# Nanobody mutations against a TetR/AcrR family repressor

The target is the TetR/AcrR family transcriptional repressor of the nem operon from Methylohalomonas lacus.

Target sequence: MTAGRPNSYEIERVIDQATQVFWRQGYQATSIADLLDATQLSRSSLYQAFSNKENLFSRCLQNYCDDLAAQLRQQLADAETGRAFIETTFMQVARGADDPQLRLGCLAMNTAIELGHEDTALAQQAHAGLQQFADIFTAAIRRGQSEQVIAATLDADALGYYLVSGMCGLRTLLKCGAGRSRAEGVARQVLAALD

Starting nanobody, numbered sequentially along the chain: QVKLEESGGGLVQAGGSLRLSCAASGRTSFIKRAGWFRQTPGKERELVAAINIESGSTHYADSVKGRFTISRDNAKSTVYLQMNSLKPEDTAVYYCAAKIYLKYEDYWGPGTQVTVSS

A model of the two together, with the target as the first chain:
């Protein structure tokens, strides 16, 4: 067992593994022992790298939000239109109702629900992540408006935040066991807001 | 999904060099990290080198530091391992691996044999 500072690859691996544990179990229910088992770190190495559970979770939450934003931005860049990006994003989640990873919900929303009314730094971080996603949806809407596939009269900022709410709601329903048919129906109703 | 295919393996004399390539196809824009692992018979697969696709940050096993260099060409969706000053103990099957954003499991190539003769 080595009591040294983990290199950058080990830190990235640990964050990925810890993220999965926190995503399945939530912040408060996850023990240090759970994290040691999942990451295969010694207790001293984990504390030396991250100081405490809260800091490790903060790194996990930030990594999740950054990864998801990077994926969404790439999907928007590859999409034929801003509207097509939004439709594909919602329908892919709905059609993936049997995917165990998608049934974990959105880590940012899960954190906001678990910790939100405590006005903690983690709750503020979760909100910033949700805003980051809203900004991407707003950009997609504005692009769709310029492409004349989304009405120019729609309030892009309000609609972008609405789409985050819709996606988080959809992900939460999947977490609670909603089947594919129900999930697709919900997605289509959320997407009707683009009309 | 992502499919990985290694090339560039073969037989080389000690002190020589080889360059391994790992070509990725499919949804390659979602690769977060890529790396090279190696395995000798009867042993567990070990990490050789890794690269973070977004940051360019690299990592090397102690046994290869200073001799091997991992790099990438994003336009070709390809990751390389330049292996210099090869030693007989570098003989192994070398595997390319890729980590996809928000996925638990890594994707693996079929492997390529590297044999270093004395």
């Amino acid at each position: 067992m080595t009591a040294g500072r983990p290199n950058s690859y080990e830190i990235e691996r640990v964050i990925d593994q810890a993220t999965q544990v926190f995503w399945r179990q939530g912040y408060q229910a996850t023990s240090i022992a759970d994290l040691l088992d999942a990451t295969q770190l010694s207790r001293s190495s984990l504390y030396q790298a991250f100081s405490n559970k809260e800091n490790l979770f903060s790194r996990c939450l930030q990594n999740y939000c950054d990864d998801l934003a990077a994926q969404l931005r790439q999907q928007l860049a590859d999409a034929e239109t801003g509207r097509a990006f939004i439709e594909t994003t919602f329908m892919q989640v709905a059609r993936g109702a049997d995917d165990p990873q998608l049934r974990l919900g959105c880590l940012a929303m899960n954190t906001a629900i678990e910790l939100g009314h405590e006005d903690t730094a983690l709750a503020q971080q979760a909100h910033a992540g949700l805003q980051q996603f809203a900004d991407i949806f707003t950009a997609a809407i504005r692009r769709g408006q310029s492409e004349q596939v989304i009405a120019a009269t729609l309030d892009a900022d309000a609609l972008g935040y609405y789409l985050v709410s819709g996606m988080c709601g959809l992900r939460t329903l999947l977490k609670c066991g909603a089947g594919r048919s129900r999930a697709e129906g919900v997605a289509r109703q959320v997407l009707a807001a683009l009309d | 999904q992502v499919k990985l295919e290694e090339s560039g393996g073969g037989l080389v004399q000690a002190g020589g060099s080889l360059r391994l390539s790992c070509a990725a196809s499919g949804r390659t824009s979602f690769i977060k990290r890529a790396g090279w692992f190696r395995q000798t018979p009867g042993k567990e697969r070990e990490l050789v080198a890794a690269i973070n696709i977004e940051s360019g940050s690299t990592h090397y096993a102690d046994s290869v530091k200073g001799r091997f260099t991992i790099s990438r060409d994003n336009a070709k969706s390809t990751v390389y391992l330049q292996m210099n000053s090869l030693k007989p103990e570098d003989t192994a099957v070398y595997y390319c691996a890729a980590k996809i954003y928000l996925k638990y499991e890594d994707y693996w190539g079929p492997g390529t044999q590297v044999t270093v003769s004395s």

All structures and binding changes here are computed predictions, not measurements.

## Side chains of CDR2 and CDR3

The binder's Ala50 rests against target Tyr9. Does A50R leave predicted binding better or worse than the baseline, the best design so far?

Result: Far worse. The candidate has no reliable modelled pose. A long, charged arginine probably cannot fit where a methyl group meets the ring.

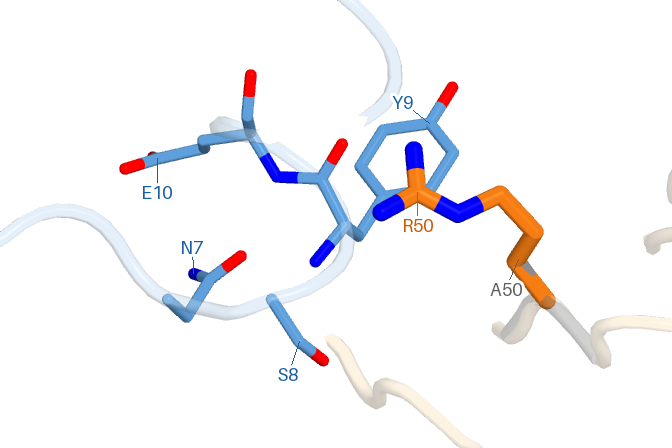
A50R laid onto the earlier design's pose near target Tyr9, with the old side chain gray, the new one orange and target residues blue. Only one of the repeated predictions is pictured each time, with dashes for its possible hydrogen bonds; the text follows the consensus of the predictions, so the two can differ.

Binder Tyr101 packs against target Asp67. Is Y101L worth synthesizing if the goal is tighter binding?

Result: Probably not; predicted binding is about unchanged. Leucine touches target Asp67, Ala70 and Gln71, suggesting that the ring is dispensable but that extra contacts need not help.

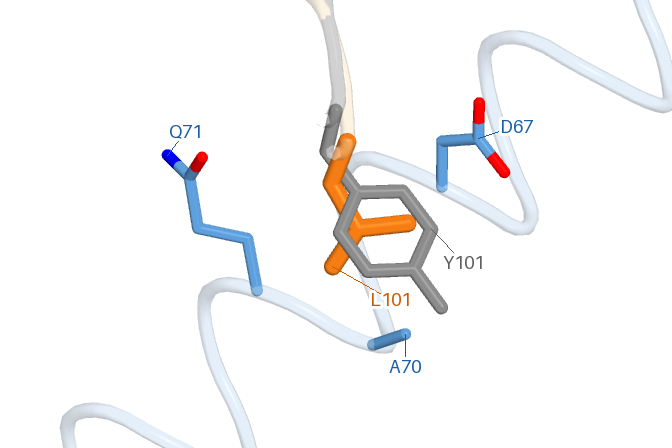
Y101L beside target Asp67, Ala70 and Gln71.

Binder Leu102 nestles among target Tyr64, Asp67 and Leu68. Should the L102S candidate bind worse than the baseline?

Result: Yes, it is predicted to bind worse, and its placement becomes uncertain. Small, polar serine likely leaves this largely hydrophobic patch unfilled.

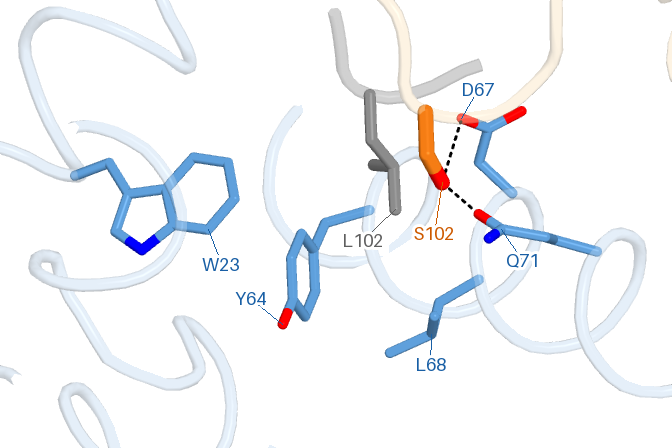
L102S among target Trp23, Tyr64, Asp67 and Leu68.

## CDR1 and the acidic surface

Binder Lys32 forms salt bridges with target Asp16 and Asp67 and a hydrogen bond with Asn63, while binder Tyr104 touches target Gln20. With K32S and Y104K together, is predicted binding tightened or loosened?

Result: Greatly loosened, with no dependable pose. Losing a positive charge between two aspartates is a plausible cause, but neither mutation is tested alone.

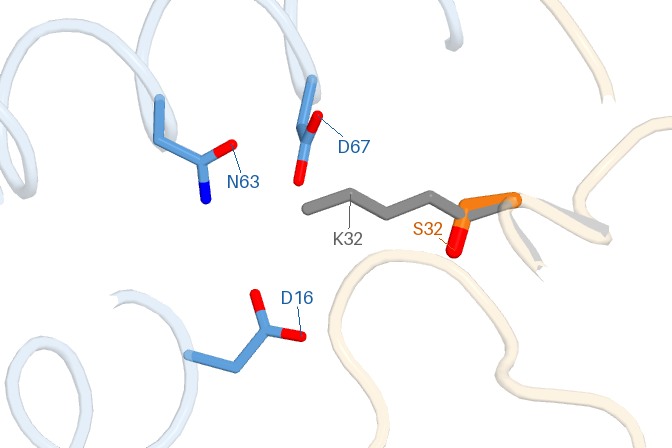
K32S laid onto the earlier design's pose, with target Asp16, Asn63 and Asp67.

Binder Phe30 lies against target Gln71 and Gln75. Binder Arg33 touches target Glu12 and forms a salt bridge with Asp16. Is binding preserved with F30L and R33T?

Result: No, it is predicted to fall sharply, and the binder cannot be placed with confidence. The pair removes both a ring and a charge, so either loss could be responsible.

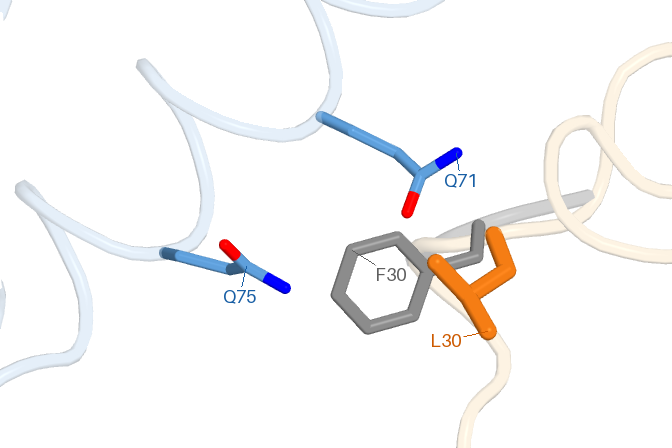
F30L laid onto the earlier design's pose, with target Gln71 and Gln75.

Would F30L alone, replacing the ring that lies on those glutamines, tighten or loosen the predicted grip?

Result: Loosen it, again leaving the pose uncertain. A flat ring probably covers the glutamines better than branched leucine does. The drop is smaller than for the pair, suggesting that R33T adds its own cost.

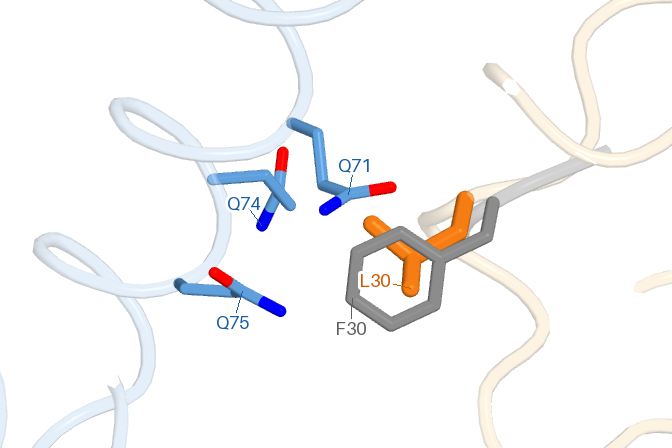
F30L beside target Gln71, Gln74 and Gln75.

R33K keeps a positive charge at the binder position facing target Glu12 and Asp16. Is predicted binding better or worse than the baseline?

Result: Far worse, and no convincing pose emerges. Charge alone seems insufficient. Arginine's longer reach and broad guanidinium group, which can donate several hydrogen bonds, may be what these acids require.

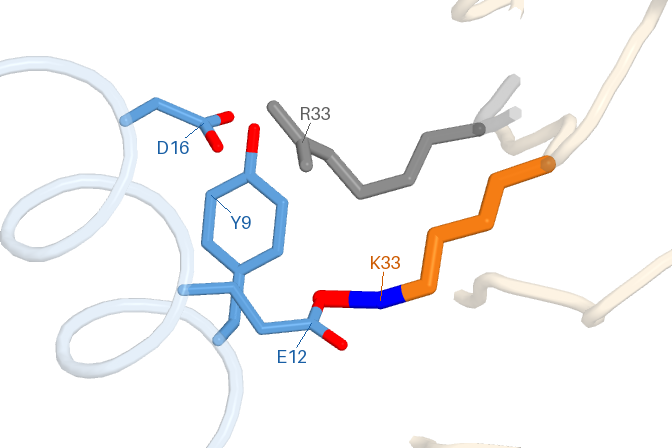
R33K near target Tyr9, Glu12 and Asp16.

## Polar and aromatic contacts of CDR2 and CDR3

Binder Asn52 hydrogen-bonds to target Glu12, and binder Tyr101 sits against target Asp67. Is a candidate with N52D and Y101H worth synthesizing?

Result: No, it is expected to bind far worse, and its pose is unresolved. Aspartate would put a negative charge beside target Glu12, a likely repulsion, though the histidine may also contribute.

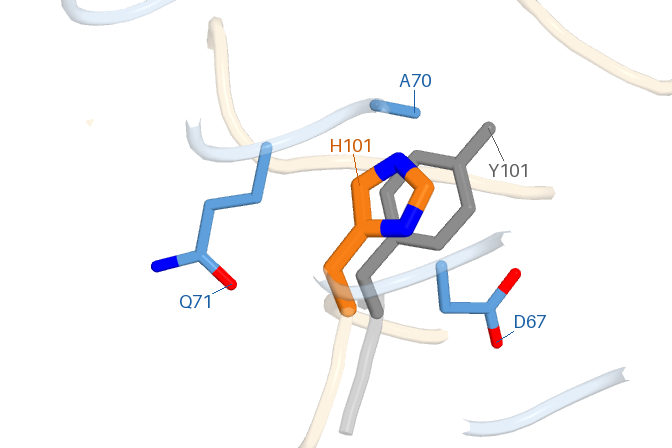
Y101H beside target Asp67, Ala70 and Gln71.

Binder Tyr104, in CDR3, packs against target Gln20. Should Y104N bind worse than the baseline?

Result: No, it is predicted to bind far better, and it becomes the baseline. Asparagine still touches target Gln20, so the contacts do not explain the gain. A smaller polar residue may simply sit more easily here.

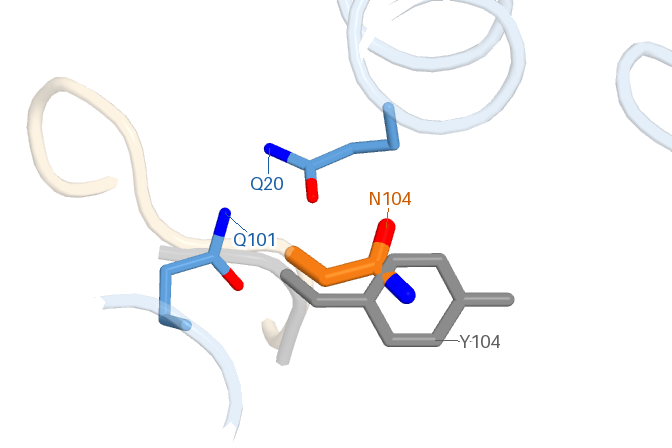
Y104N near target Gln20 and Gln101.

Binder Asn52 still bonds to target Glu12, and the new Asn104 touches target Gln20. With N52Y and N104S, is predicted binding tightened or loosened?

Result: Tightened, and both mutations are carried forward. Tyr52 packs against target Tyr9 and Glu12 and hydrogen-bonds to Asp16 and the backbone of Arg13. Ser104 keeps target Gln20 and adds side-chain and backbone hydrogen bonds to target Gln101.

Binder Ser55 and Ser57 also gain contacts, while binder Arg33, Leu47 and His59 each lose one. The richer bonding plausibly outweighs those losses, but the credit cannot be divided between the mutations.

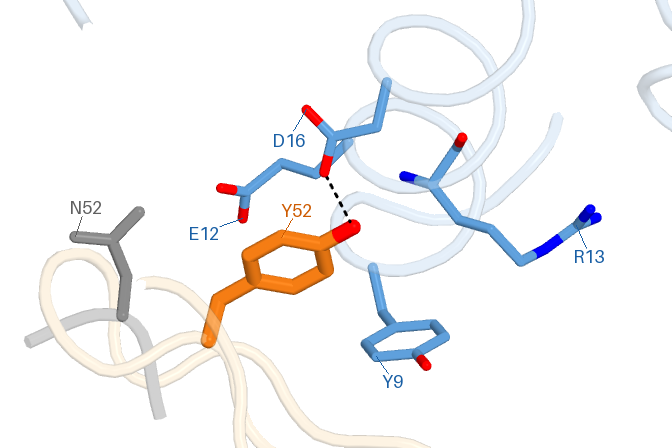
N52Y among target Tyr9, Glu12, Arg13 and Asp16.

In this baseline, binder Tyr101 still rests on target Asp67. Is binding preserved when Y101L is made here?

Result: Preserved and improved, according to the prediction, so Leu101 joins the baseline. It touches target Asp67 and Gln71. It reached both earlier without benefit, so these contacts do not account for the difference; its value seems to depend on the changes at binder positions 52 and 104.

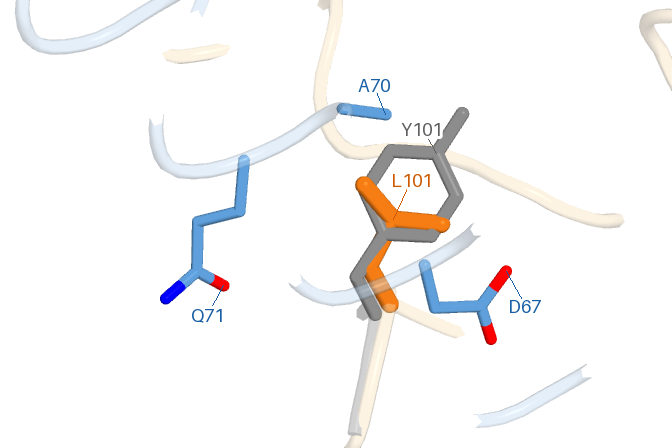
Y101L with target Asp67, Ala70 and Gln71.

## Around target Asp16 and the interface rim

Binder Lys99, in CDR3, lies against target Asp16. Would K99Q tighten or loosen the predicted grip?

Result: Loosen it greatly. Glutamine hydrogen-bonds to target Asp16, and binder Phe37 and Leu47 pick up target Tyr9. However, binder Lys32 stops packing on Asp16, and Tyr52 loses its Tyr9 packing and its bond to the target's Arg13 backbone. A neutral hydrogen bond appears to be a poor substitute for positive charge near this acid.

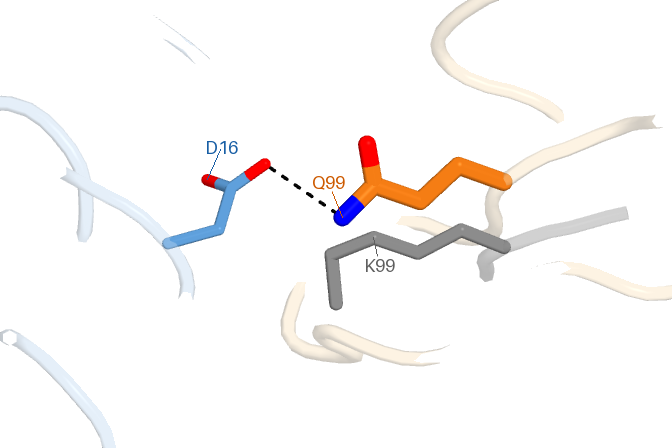
K99Q next to target Asp16.

Binder Arg27, in CDR1, forms a salt bridge with target Asp78. Does R27T leave predicted binding better or worse?

Result: Neither; it looks about equal, and the baseline keeps arginine. Threonine makes no consistent contact with the target. The bridge probably lies at the rim, where water competes for both charges and pairing them gains little.

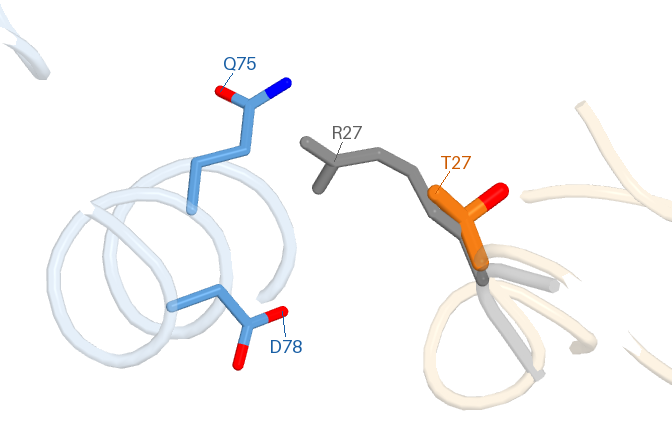
R27T near target Gln75 and Asp78.

Binder Tyr52 spans target Tyr9, Glu12 and Arg13, with hydrogen bonds to Asp16 and the Arg13 backbone. Is Y52V worth synthesizing?

Result: No, predicted binding is far worse. Valine only grazes target Glu12. Binder Ser55 loses its bond to Glu12 and Ser57 its packing on target Ser8, and new contacts from binder Leu47 and His59 do not compensate. Tyrosine's reach and hydroxyl group likely help hold CDR2 in place.

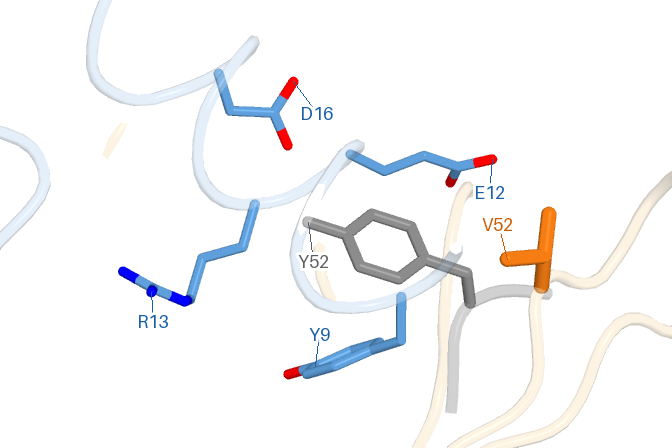
Y52V facing target Tyr9, Glu12, Arg13 and Asp16.

Binder Thr58 just brushes target Tyr9, while binder Lys99 lies on target Asp16. Should a candidate with T58D and K99Y bind worse than the baseline?

Result: Yes, it is expected to bind worse. Asp58 remains marginal, and Tyr99 keeps target Asp16 while hydrogen-bonding to Gln20. Binder Ser57 gains a bond to target Ser8, but binder Leu101 loses target Gln71. Both mutations make the binder more negative against an acidic surface, which may explain the decline without singling out either.

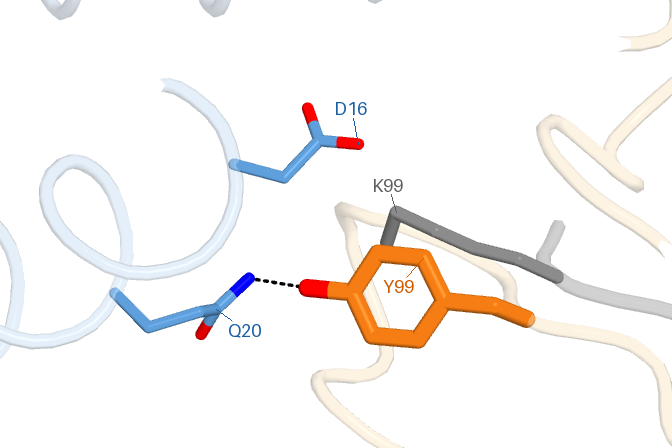
K99Y beside target Asp16 and Gln20.

## Packing against target Tyr64 and Tyr9

Binder Leu102 now contacts target Trp23 as well as Tyr64, Asp67 and Leu68. With L102V, is predicted binding tightened or loosened?

Result: Much loosened. Valine keeps target Asp67 and Leu68 but misses both aromatic residues. Binder Lys32 also loses its packing on target Asp16, and binder Lys103 its salt bridge with target Asp99. Hydrophobicity is apparently not enough without leucine's length.

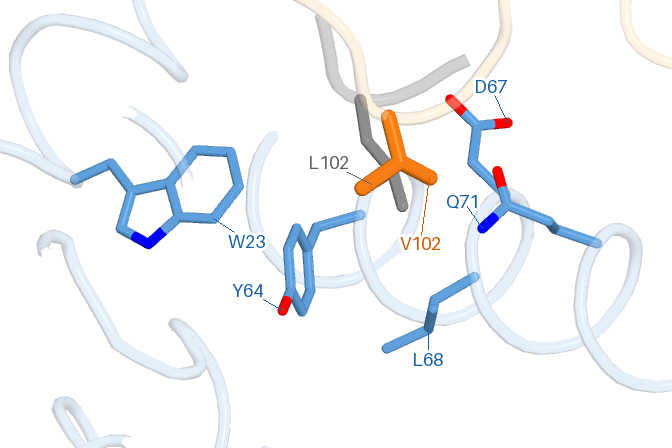
L102V among target Trp23, Tyr64, Asp67 and Leu68.

T58L changes the binder residue that skims target Tyr9, and L102R replaces the leucine that reaches target Trp23 and Tyr64. Is binding preserved with both?

Result: No, predicted binding drops steeply and the pose shifts. Leu58 has no lasting contact. Arg102 touches target Asp67 and Leu68 and bonds to Gln71, but misses the two rings. Despite some new contacts elsewhere, binder Lys32 and Arg33 both lose their salt bridges to target Asp16. A charge at the hydrophobic patch is the likelier cause, though T58L is not tested separately.

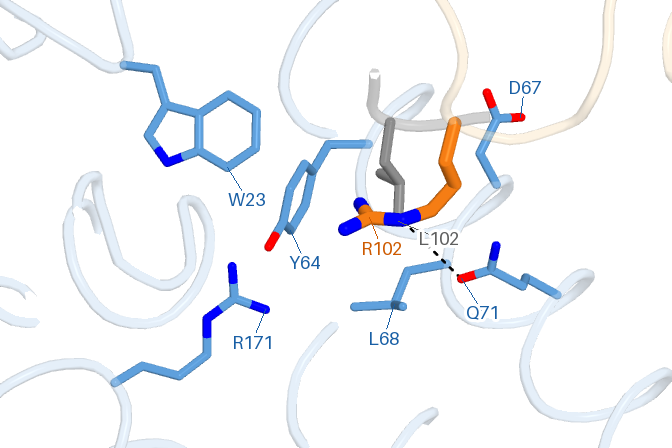
L102R with target Trp23, Tyr64, Asp67, Leu68 and Gln71.

Binder Ala50 still meets target Tyr9, which now also touches binder Tyr52. Would A50R tighten or loosen the predicted grip in this setting?

Result: Loosen it greatly. Arg50 forms a salt bridge with target Glu12, but binder Arg33 and Tyr52 lose their packing on target Tyr9, which meets framework Phe37 and Leu47 instead. The bulky side chain probably disturbs the fit around that ring by more than a salt bridge can repay.

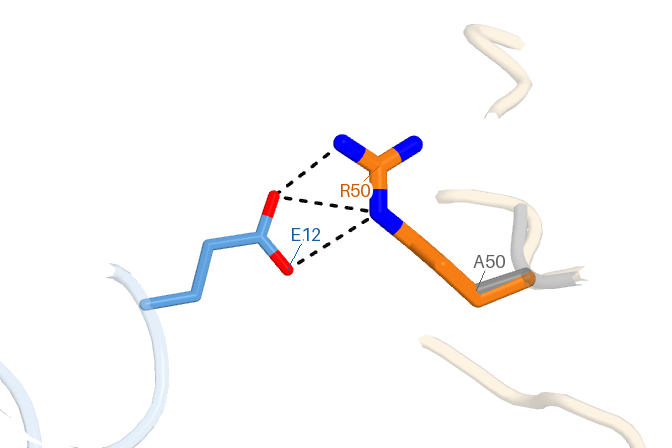
A50R with target Glu12, the old binder laid onto the new pose.

## What this target wants

The best design overall carries N52Y, Y101L and Y104S. It has a confidently modelled interface and is predicted to bind far better than the starting nanobody.

Final sequence: QVKLEESGGGLVQAGGSLRLSCAASGRTSFIKRAGWFRQTPGKERELVAAIYIESGSTHYADSVKGRFTISRDNAKSTVYLQMNSLKPEDTAVYYCAAKILLKSEDYWGPGTQVTVSS

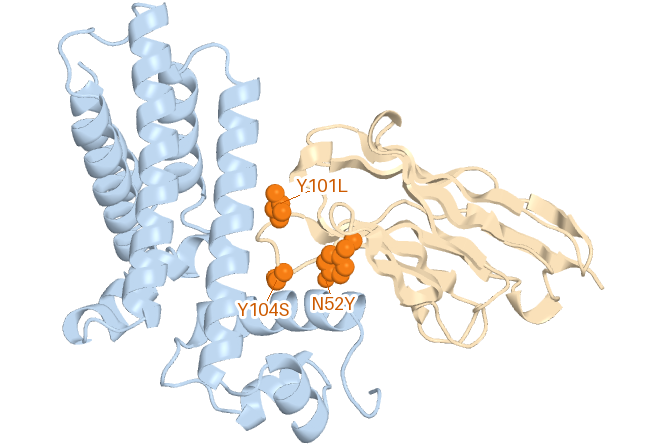
The whole final complex, with the target pale blue, the binder pale orange and side chains that differ from the start as orange spheres.

The predictions favor positive charge around target Asp16 and Asp67, supplied by binder Lys32, Arg33 and Lys99. Position 33 prefers arginine even over lysine, while the case for Lys32 rests on its contacts and one paired mutation.

They also favor closely fitted packing. Binder Leu102 reaches the patch formed by target Trp23, Tyr64 and Leu68, and binder Phe30 covers target Gln71, Gln74 and Gln75. Near target Tyr9, the preferred arrangement is a small alanine at binder position 50 and a tyrosine at 52 that both packs and hydrogen-bonds. Binder position 104 does best with a small polar residue facing target Gln20 and Gln101, and leucine at binder position 101 helps once 52 and 104 have changed. Binder Arg27 appears optional.

The predictions argue against bulk at binder position 50, a shorter or charged residue at 102, removing the rings at 30 and 52, and probably any shift toward negative charge near the target's acids. A new hydrogen bond or salt bridge is not expected to help if it comes at the cost of these central contacts.